# Nanobody mutations against a bacterial MerR family regulator

The surface this nanobody covered was built mostly from helices, with loops at its edges. Aromatic and aliphatic side chains formed a hydrophobic patch, and charged residues lay on the helices around it. The surface belonged to a bacterial transcriptional regulator of the MerR family, and the sequence used may represent only part of that protein.

Target sequence: MSEASDAELFKVGDVARRTGVTVRTLHHYDEIGLLVPTHRAAGGHRLYTAADLARLQQILSLRHLGFGLDEIRDCLTRPGFDALTVVRLHLARVRDQLRTQHQICSRLETLADALGRTVPVSAELFLQTIEATVMFEKYYTPEQLDELKARREQVGEDRMRQVGDEWKELMAAVRTEMDQGADPADPRVQALAKKWMALVHEFTGGNPGIAAAVRNMYESEPVVAGTDTGPLKEMRAYIERAMKTAT

Starting nanobody: EVQLVESGGGVVQPGGSLRLSCAASGFTSGFYRYIWVRQAPGKGPEWVSSINDTLGRPLYADSVKGRFTISRDNSKNTLYLQMNSLRPEDTALYYCARDGYDIFGLFFTGYFEHSSQGTLVTVSS

In silico complex, binder last:
Amino acid sequence: MSEASDAELFKVGDVARRTGVTVRTLHHYDEIGLLVPTHRAAGGHRLYTAADLARLQQILSLRHLGFGLDEIRDCLTRPGFDALTVVRLHLARVRDQLRTQHQICSRLETLADALGRTVPVSAELFLQTIEATVMFEKYYTPEQLDELKARREQVGEDRMRQVGDEWKELMAAVRTEMDQGADPADPRVQALAKKWMALVHEFTGGNPGIAAAVRNMYESEPVVAGTDTGPLKEMRAYIERAMKTAT
Amino acid sequence: EVQLVESGGGVVQPGGSLRLSCAASGFTSGFYRYIWVRQAPGKGPEWVSSINDTLGRPLYADSVKGRFTISRDNSKNTLYLQMNSLRPEDTALYYCARDGYDIFGLFFTGYFEHSSQGTLVTVSS
């Protein structure tokens, strides 16, 4: 076994050929301190060891995952550098980017739906639709919005229209009982409360996160999609009192 | 099949008034936002006013605020636009439209329907 073969050295051209990395890139990595060849020949030529090649493979693997050159250099060159922390920070950054891309995709879907409508649609009306979508993003997560969209598709257009009629009738009935001063314990009011909760449950699918988001939105906004939230909040408070008296 | 039919256009002098109507026929179930849109000769469509059919605030374009009033008769399923203090720049073909939504304003962006012909309003001396 030769001791000299354990110290085998590779010239920059050989490293480029073996790894697919250009000579120019290897020079750049040297210049910025990312991959510094262990030795130099008397003429100043770069000489890489097997450990240098292993380090190059680590650099290339991290580049493939989207790490920046400064991040890779810090991870691989500083003693005591916490590589787990670097990976966690990068993962958090990538997750933020995905969240942003998801929001852009959702807005583009809203845009595409609006543009697929029969004209005439003014630019102002179109922007109102997008503004409503952006407002909902303040209260719902992307996953919750996806869930609500899927549920609408499962329920179908005919049921969604019927639900609209049921809400119109229910809100009128609740308003009548409130205006007449009906006790929330009255059987008529109890029946309205059960219907209200059933319709809310149908919308949320029983998801408490979505139920909380709807409540937070209506508590926080004076208008939601052209609907004044004040009267709806009054009716909901009356229904909540009725539910507290139910057994 | 739902048809929206508008009426009430005509020729008036500046300062005059007109009342436009838009009646829906056929399937009328669901929540809708009702909309007036106008298109002047050689221009793109302009949103004029809108109102949700339940708990809605009337909304108006700045160009018509204080002069136009949108309203709806739920029992007749008819949308109205009362236009007062008319100006030559209000001259346009007026369309009505509706857009479906749920009570929470989510996921009903796709039920847009509009009148096909429009009713012409001409304001000139």
């Amino acid at each position: 076994m030769s001791e000299a073969s354990d110290a085998e050295l590779f010239k920059v051209g050989d490293v480029a050929r073996r790894t697919g990395v250009t000579v120019r890139t290897l020079h750049h990595y040297d210049e910025i301190g990312l991959l510094v060849p262990t030795h130099r020949a008397a003429g100043g030529h770069r000489l890489y060891t097997a450990a240098d090649l292993a380090r190059l493979q680590q650099i290339l693997s991290l580049r493939h995952l989207g790490f920046g050159l400064d991040e890779i250099r810090d991870c691989l060159t500083r003693p005591g550098f916490d590589a787990l922390t670097v990976v966690r920070l990068h993962l958090a950054r990538v997750r933020d980017q995905l969240r942003t891309q998801h929001q852009i995709c959702s807005r583009l879907e809203t845009l595409a739906d609006a543009l697929g409508r029969t004209v005439p649609v003014s630019a102002e009306l179109f922007l109102q639709t997008i503004e409503a979508t952006v407002m909902f993003e303040k209260y719902y997560t992307p996953e919750q919005l996806d869930e609500l969209k899927a549920r609408r598709e499962q329920v179908g257009e005919d049921r969604m229209r019927q639900v609209g009629d049921e809400w119109k009738e229910l809100m009128a009935a609740v308003r009548t009982e409130m205006d007449q001063g009906a006790d929330p314990a009255d059987p008529r009011v109890q029946a309205l409360a059960k219907k209200w909760m059933a319709l809310v449950h149908e919308f949320t699918g029983g998801n408490p996160g979505i139920a909380a988001a709807v409540r937070n939105m209506y508590e926080s906004e004076p208008v939601v999609a052209g609907t004044d939230t004040g009267p709806l909040k009054e009716m909901r408070a009356y229904i909540e009192r009725a539910m507290k008296t139910a057994t | 099949e739902v048809q929206l039919v508008e009426s009430g256009g005509g020729v008036v002098q500046p300062g005059g008034s007109l009342r436009l109507s838009c009646a829906a026929s056929g399937f009328t179930s669901g929540f809708y936002r009702y909309i007036w849109v106008r298109q002047a000769p050689g221009k793109g469509p302009e949103w004029v006013s809108s109102i949700n059919d339940t708990l809605g605030r009337p909304l108006y374009a700045d160009s018509v605020k204080g002069r136009f009033t949108i309203s709806r008769d739920n029992s007749k399923n008819t949308l109205y636009l009362q236009m007062n203090s008319l100006r030559p720049e209000d001259t346009a073909l007026y369309y009505c439209a509706r857009d479906g939504y749920d009570i929470f304003g989510l996921f009903f962006t796709g039920y847009f329907e509009h009148s096909s012909q429009g009713t012409l309003v001409t304001v000139s001396s």

All structures and effects on binding described here came from computation, with none measured in an experiment. Each step compared one mutation with the parent, meaning the best design up to that point.

## 1. D102S

D102S was computed to be unfavorable. The binder's Asp102, in the long CDR3 loop, had only grazed the target's Met160 and Phe203, and the serine variant could not be placed reliably. Serine removed a negative charge and shortened the side chain, but those faint contacts did not explain the loss.

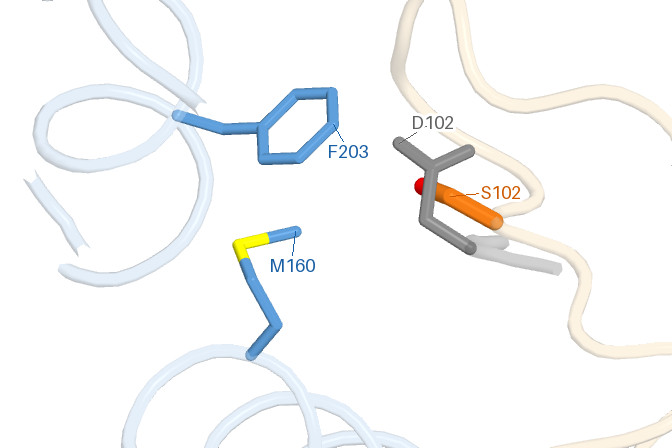
D102S near the target's Met160 and Phe203, with the old side chain in gray, the new one in orange and target residues in blue. The close-ups each come from a single predicted structure, whose polar contacts are dashed; the text counts only contacts that most of the models share.

## 2. H114W

With H114W, predicted affinity fell. At the end of CDR3, the binder's His114 had rested against the target's Val119 and hydrogen-bonded to its backbone. The tryptophan variant gave no dependable binding geometry, so it was only an inference that the larger ring was hard to accommodate beside this target loop.

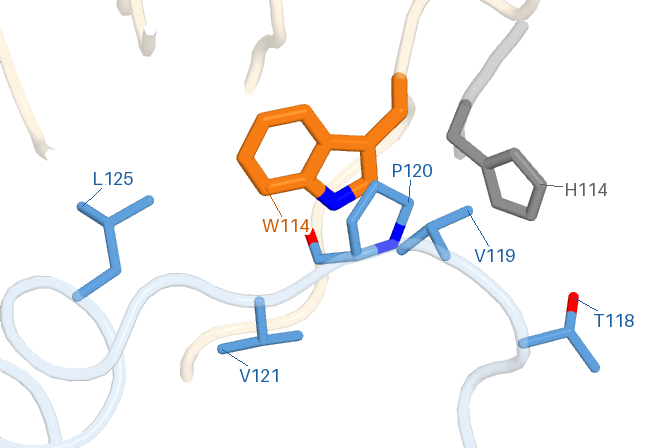
H114W with the target's Thr118, Val119, Pro120, Val121 and Leu125.

## 3. Y111D

Y111D came out behind in the prediction, leaving the starting design as the parent. Tyr111 in CDR3 had lain against the target's Glu157. Aspartate took away the aromatic surface and may have brought one negative charge close to another, although its placement was too uncertain to confirm that.

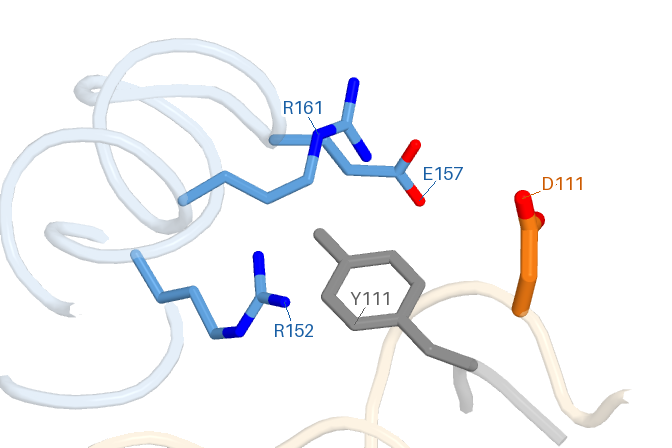
Y111D with the target's Arg152, Glu157 and Arg161.

## 4. F108L

F108L was predicted to stabilize the complex and was carried forward. The binder's Phe108 had made no consistent contact with the target, whereas Leu108 lightly touched the target's Arg152. Elsewhere, the binder's Leu55 lost its packing against the target's Met171. These changes offered little explanation for the gain, though a smaller hydrophobic side chain may have let CDR3 settle more comfortably.

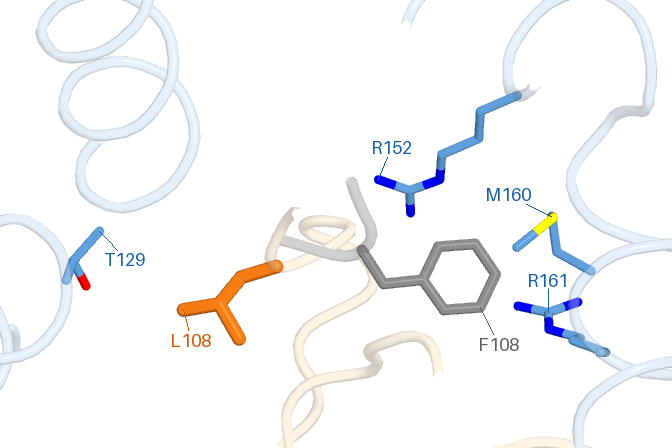
F108L with the target's Thr129, Arg152, Met160 and Arg161.

## 5. G110A

Predicted affinity fell sharply with G110A. Gly110 in CDR3 had only brushed the target's Arg117, and the alanine variant had no trustworthy placement. Glycine can adopt backbone angles and fit spaces that other residues cannot, so even an added methyl group may have disturbed the shape of the loop.

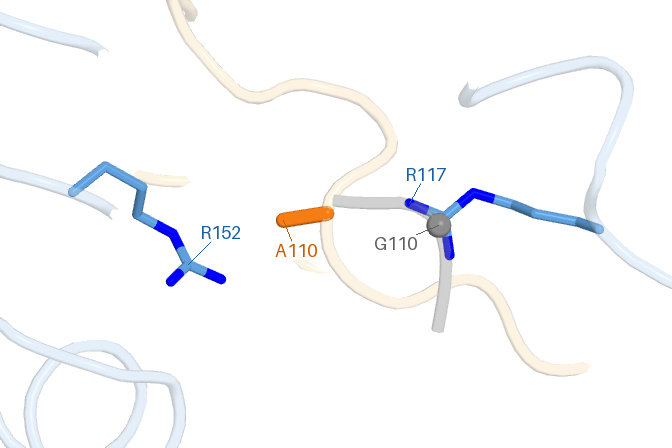
G110A with the target's Arg117 and Arg152.

## 6. H114Q

H114Q came out ahead in the prediction and joined F108L in the parent. The binder's His114 had packed against the target's Val119, while Gln114 kept no lasting target contact. The binder's Leu106 and Phe107 also lost packing against the target's Tyr140 and Lys149, respectively.

The contacts therefore did not account for the improvement. Together with the tryptophan result, it suggested that a flexible polar side chain suited this position better than a ring.

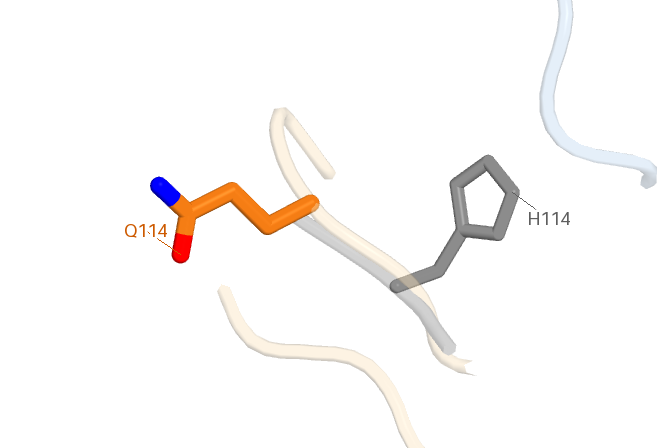
H114Q, with the old binder laid onto the new pose and no target residue close enough to draw.

## 7. G105E

G105E was computed to be strongly unfavorable. The binder's Gly105 had sat just within reach of the target's Phe136, Tyr218, Val224 and Ala225. Glutamate made only glancing contacts with Phe136, Arg152 and Ala225. The binder's Phe107 gained packing against the target's Thr110, but Leu106 lost its contact with the target's Phe203. A charged side chain probably fitted poorly in these largely nonpolar surroundings and shifted its neighbors in the loop.

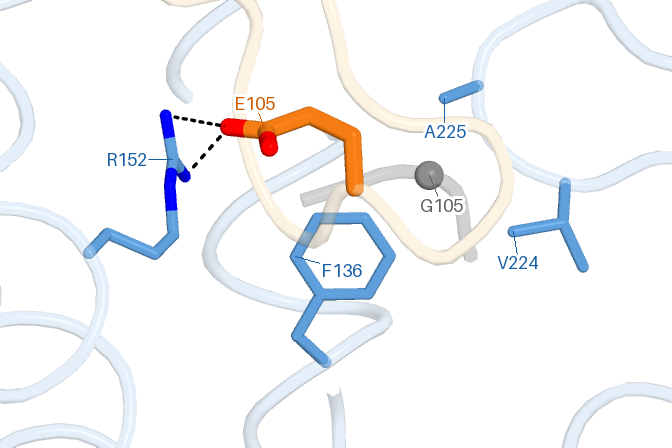
G105E with the target's Phe136, Arg152, Val224 and Ala225.

## 8. N52H

N52H was predicted to destabilize the complex. Asn52, in the binder's CDR2, had hydrogen-bonded to the target's Thr227 and the backbone of Ala225 while resting on Gly226. Histidine kept the backbone bond and packed against Ala225 and Gly226, but lost the bond to Thr227.

New packing of the binder's Phe107 and Gln114 against the target's Leu148 and Val119, respectively, did not compensate. The compact amide seemed better matched to this target loop.

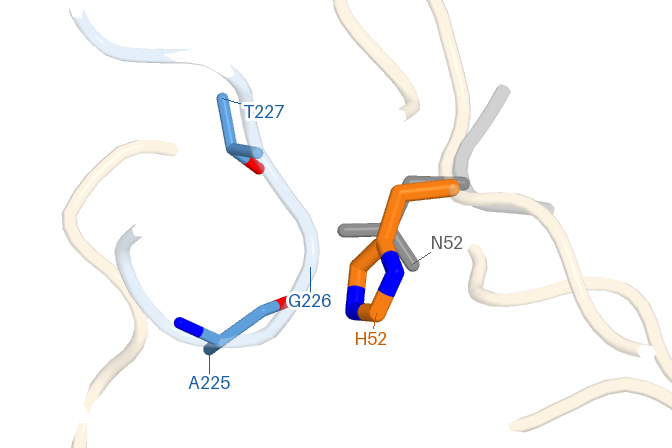
N52H with the target's Ala225, Gly226 and Thr227.

## 9. R33N

R33N came out far behind in the prediction. The binder's Arg33, at the end of CDR1, had no persistent target contact in the parent, and the asparagine variant could not be positioned with confidence. Direct contacts left the result unexplained. One possibility was that arginine supported the nanobody's own binding loops.

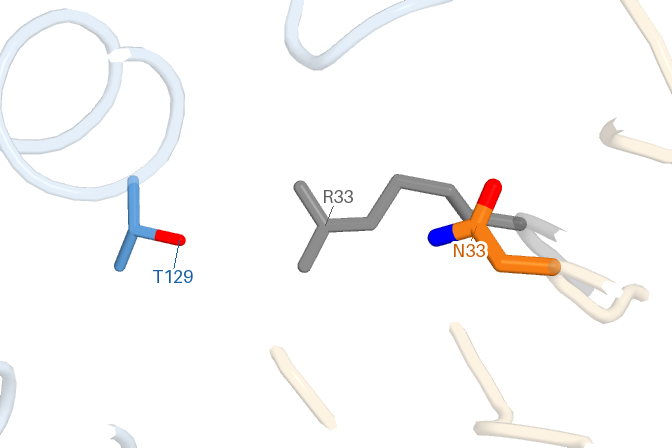
R33N with the target's Thr129.

## 10. F104M

F104M brought a large fall in predicted affinity. Phe104 in CDR3 had nestled against the target's Trp167, Phe203 and Val214, and methionine retained only the contacts with Trp167 and Phe203.

Elsewhere, the binder's Tyr101 gained packing against the target's Ala225 and a hydrogen bond to Thr227. The binder's Leu106 regained the target's Tyr140, while its Trp47 lost the target's Gln128. The poor overall result suggested that this hydrophobic patch preferred a broad, rigid ring to a flexible chain.

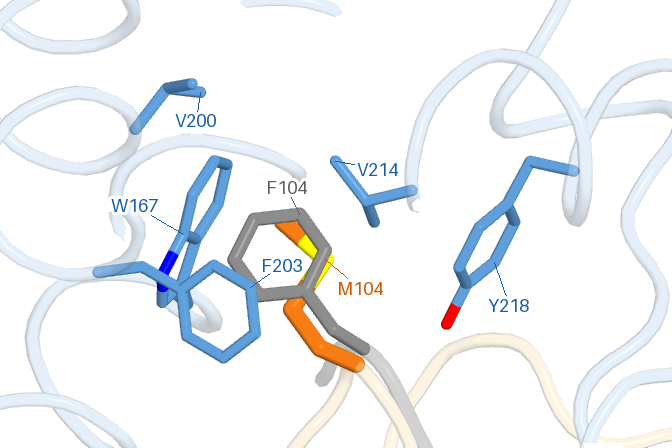
F104M with the target's Trp167, Val200, Phe203, Val214 and Tyr218.

## 11. R57V

Predicted affinity rose with R57V, and the mutation was added to the parent. Arg57 in CDR2 had packed against the target's Val223 and Asp228, formed a salt bridge with Asp228, and shared a backbone hydrogen bond with Gly226. Valine gave up the salt bridge, kept the other interactions and added packing against Gly226. The binder's Phe107 also recovered its contact with the target's Lys149.

Valine favors an extended backbone, which may have suited the pairing with this loop. An exposed salt bridge can also be worth little, because water competes for both charges.

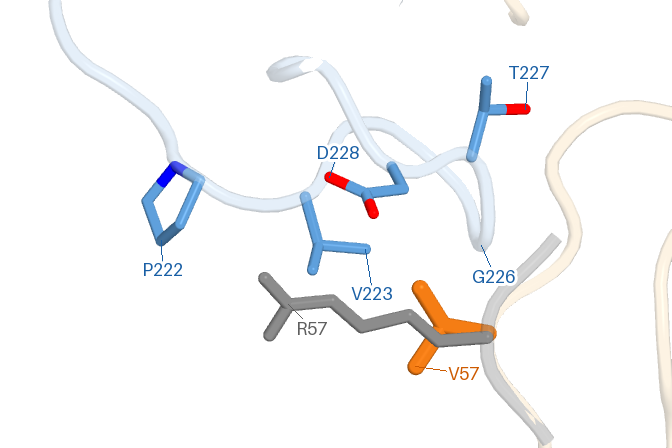
R57V with the target's Pro222, Val223, Gly226, Thr227 and Asp228.

## 12. Y111F

Y111F left predicted affinity about level, so the parent kept tyrosine. The binder's Tyr111 by now lay against the target's Arg117, and phenylalanine preserved that contact while also reaching the target's Asp113. Set beside the aspartate result, this suggested that the ring mattered more than its hydroxyl group.

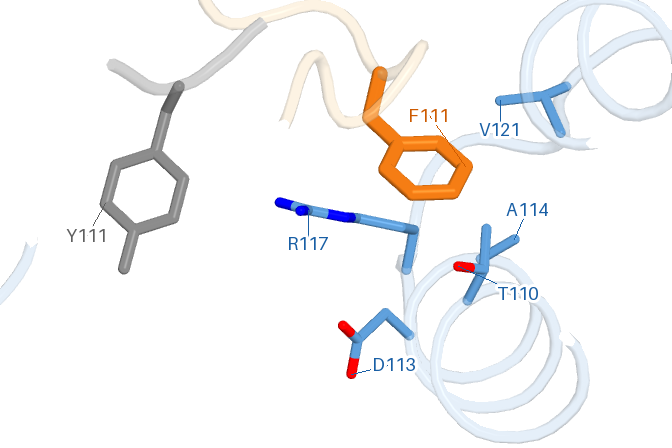
Y111F, with the old binder laid onto the new pose, near the target's Asp113, Ala114 and Arg117.

## 13. N52L

N52L was predicted to destabilize the complex severely. In this parent, the binder's Asn52 had hydrogen-bonded to the target's Thr227 and to the backbones of Ala225 and Gly226. No reliable arrangement emerged for the variant. Leucine is close to asparagine in size, but its side chain cannot form hydrogen bonds, which plausibly explained a heavier penalty than the polar histidine had incurred.

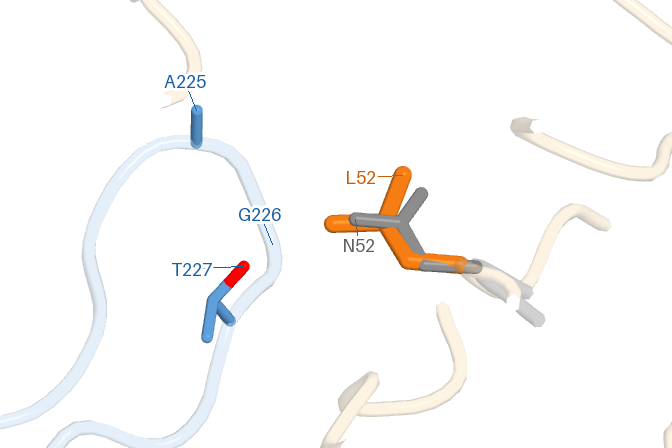
N52L with the target's Ala225, Gly226 and Thr227.

## 14. Q114V

Q114V was computed to be unfavorable. The binder's Gln114 had only skimmed the target's Val119, whereas valine packed against it. As with histidine, closer contact there did not mean a better prediction. Glutamine may have been preferred because it was polar, flexible and comfortable in solvent.

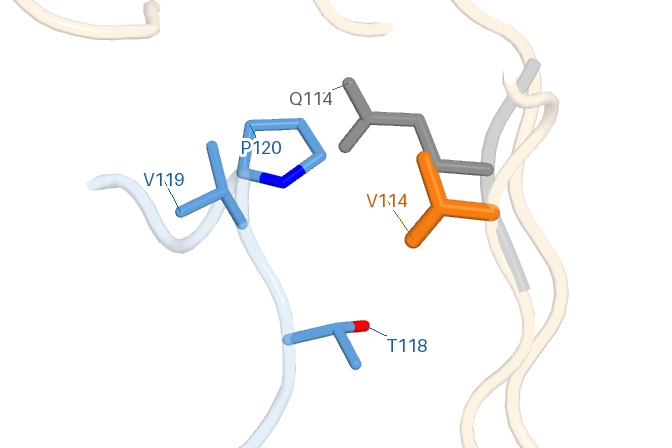
Q114V with the target's Thr118, Val119 and Pro120.

## 15. T109Q

T109Q came out roughly even in the prediction and was not carried forward. Thr109 in CDR3 had packed against the target's Met160 and used its backbone to hydrogen-bond with Arg161. Glutamine made only a faint contact with the target's Arg152, and the binder's Asp102 also lost its packing against Met160. The contacts did not reveal why these losses cost so little.

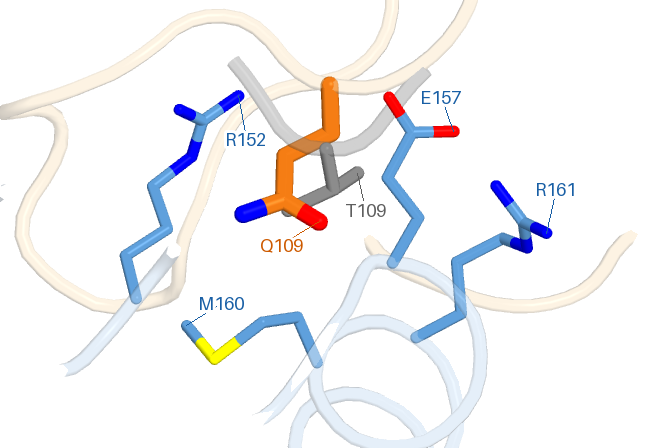
T109Q with the target's Arg152, Glu157, Met160 and Arg161.

## 16. R33G

With R33G, predicted affinity fell steeply. The binder's Arg33 had made marginal contact with the target's Leu125 and Gln128, and the glycine variant's position remained unresolved. Both replacements at this site removed length and positive charge, and both fared badly. That fitted a structural role for arginine, although the contacts did not establish one.

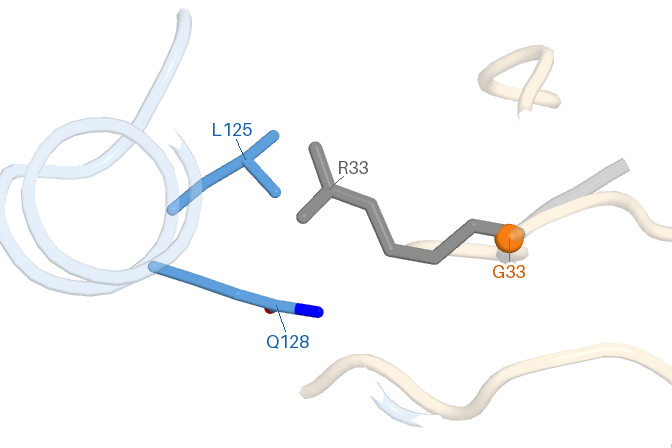
R33G with the target's Leu125 and Gln128.

## 17. G30Q

G30Q was computed to be highly unfavorable. The backbone of Gly30, in the binder's CDR1, had hydrogen-bonded to Asp165 and Lys168 on a target helix. The glutamine variant yielded no convincing bound arrangement. Adding a side chain may have crowded this close approach or changed the turn that presented the backbone.

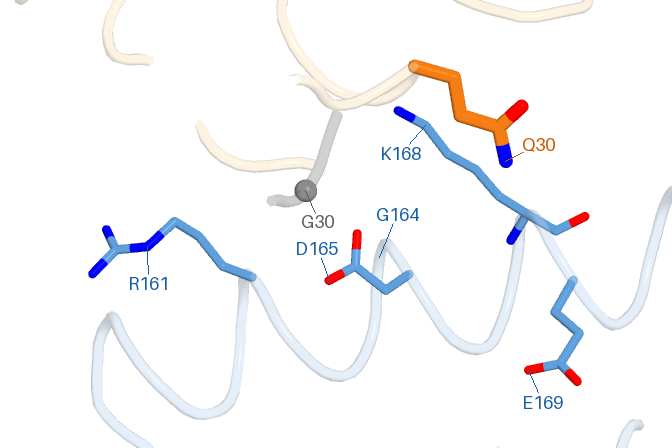
G30Q, with the variant laid onto the earlier design's pose, near the target's Gly164, Asp165 and Lys168.

## The final design

The best design in the series was F108L+H114Q+R57V. It came out far ahead of the starting nanobody in the prediction, and its interface was modelled with moderate confidence.

Final nanobody: EVQLVESGGGVVQPGGSLRLSCAASGFTSGFYRYIWVRQAPGKGPEWVSSINDTLGVPLYADSVKGRFTISRDNSKNTLYLQMNSLRPEDTALYYCARDGYDIFGLFLTGYFEQSSQGTLVTVSS

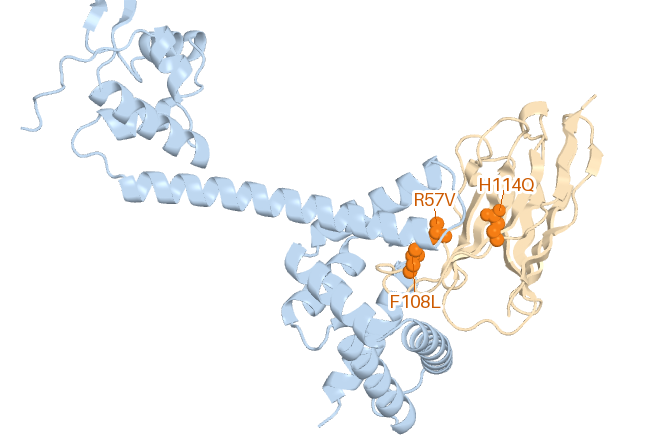
The whole final complex, with the target in pale blue, the binder in pale orange and the side chains that differ from the start as orange spheres.

## What this target wanted from a binder

The predictions favored hydrophobic side chains against the target's helices. The binder's Phe104 met Phe203, Val214 and Tyr218, and methionine was a poor substitute for its ring. The binder's Phe31 and Ile103 covered the target's Trp167 and Met171, while its Leu106 and Phe107 covered the area around the target's Leu148. Those positions were never varied, so their importance rested on the modelled contacts alone.

Polar interactions were favored at specific places. The binder's Gly30 offered its backbone to the target's Asp165 and Lys168, and the binder's Asp53 formed a salt bridge with that lysine. Along the target loop from Val223 to Asp228, the preferred partners were a small hydrogen-bonding amide at binder position 52 and a compact valine at 57 that preserved the backbone pairing.

Elsewhere on the binder, the predictions favored leucine over phenylalanine at 108, an aromatic ring at 111, glutamine at 114 and aspartate over serine at 102, while 109 accepted threonine or glutamine. They weighed most heavily against adding side chains at Gly30, Gly105 or Gly110, replacing Arg33 with a short neutral residue, making position 52 nonpolar, or removing the ring at 104. Several of those residues had little direct contact with the target, so sparse contact was a poor guide to which positions could safely change.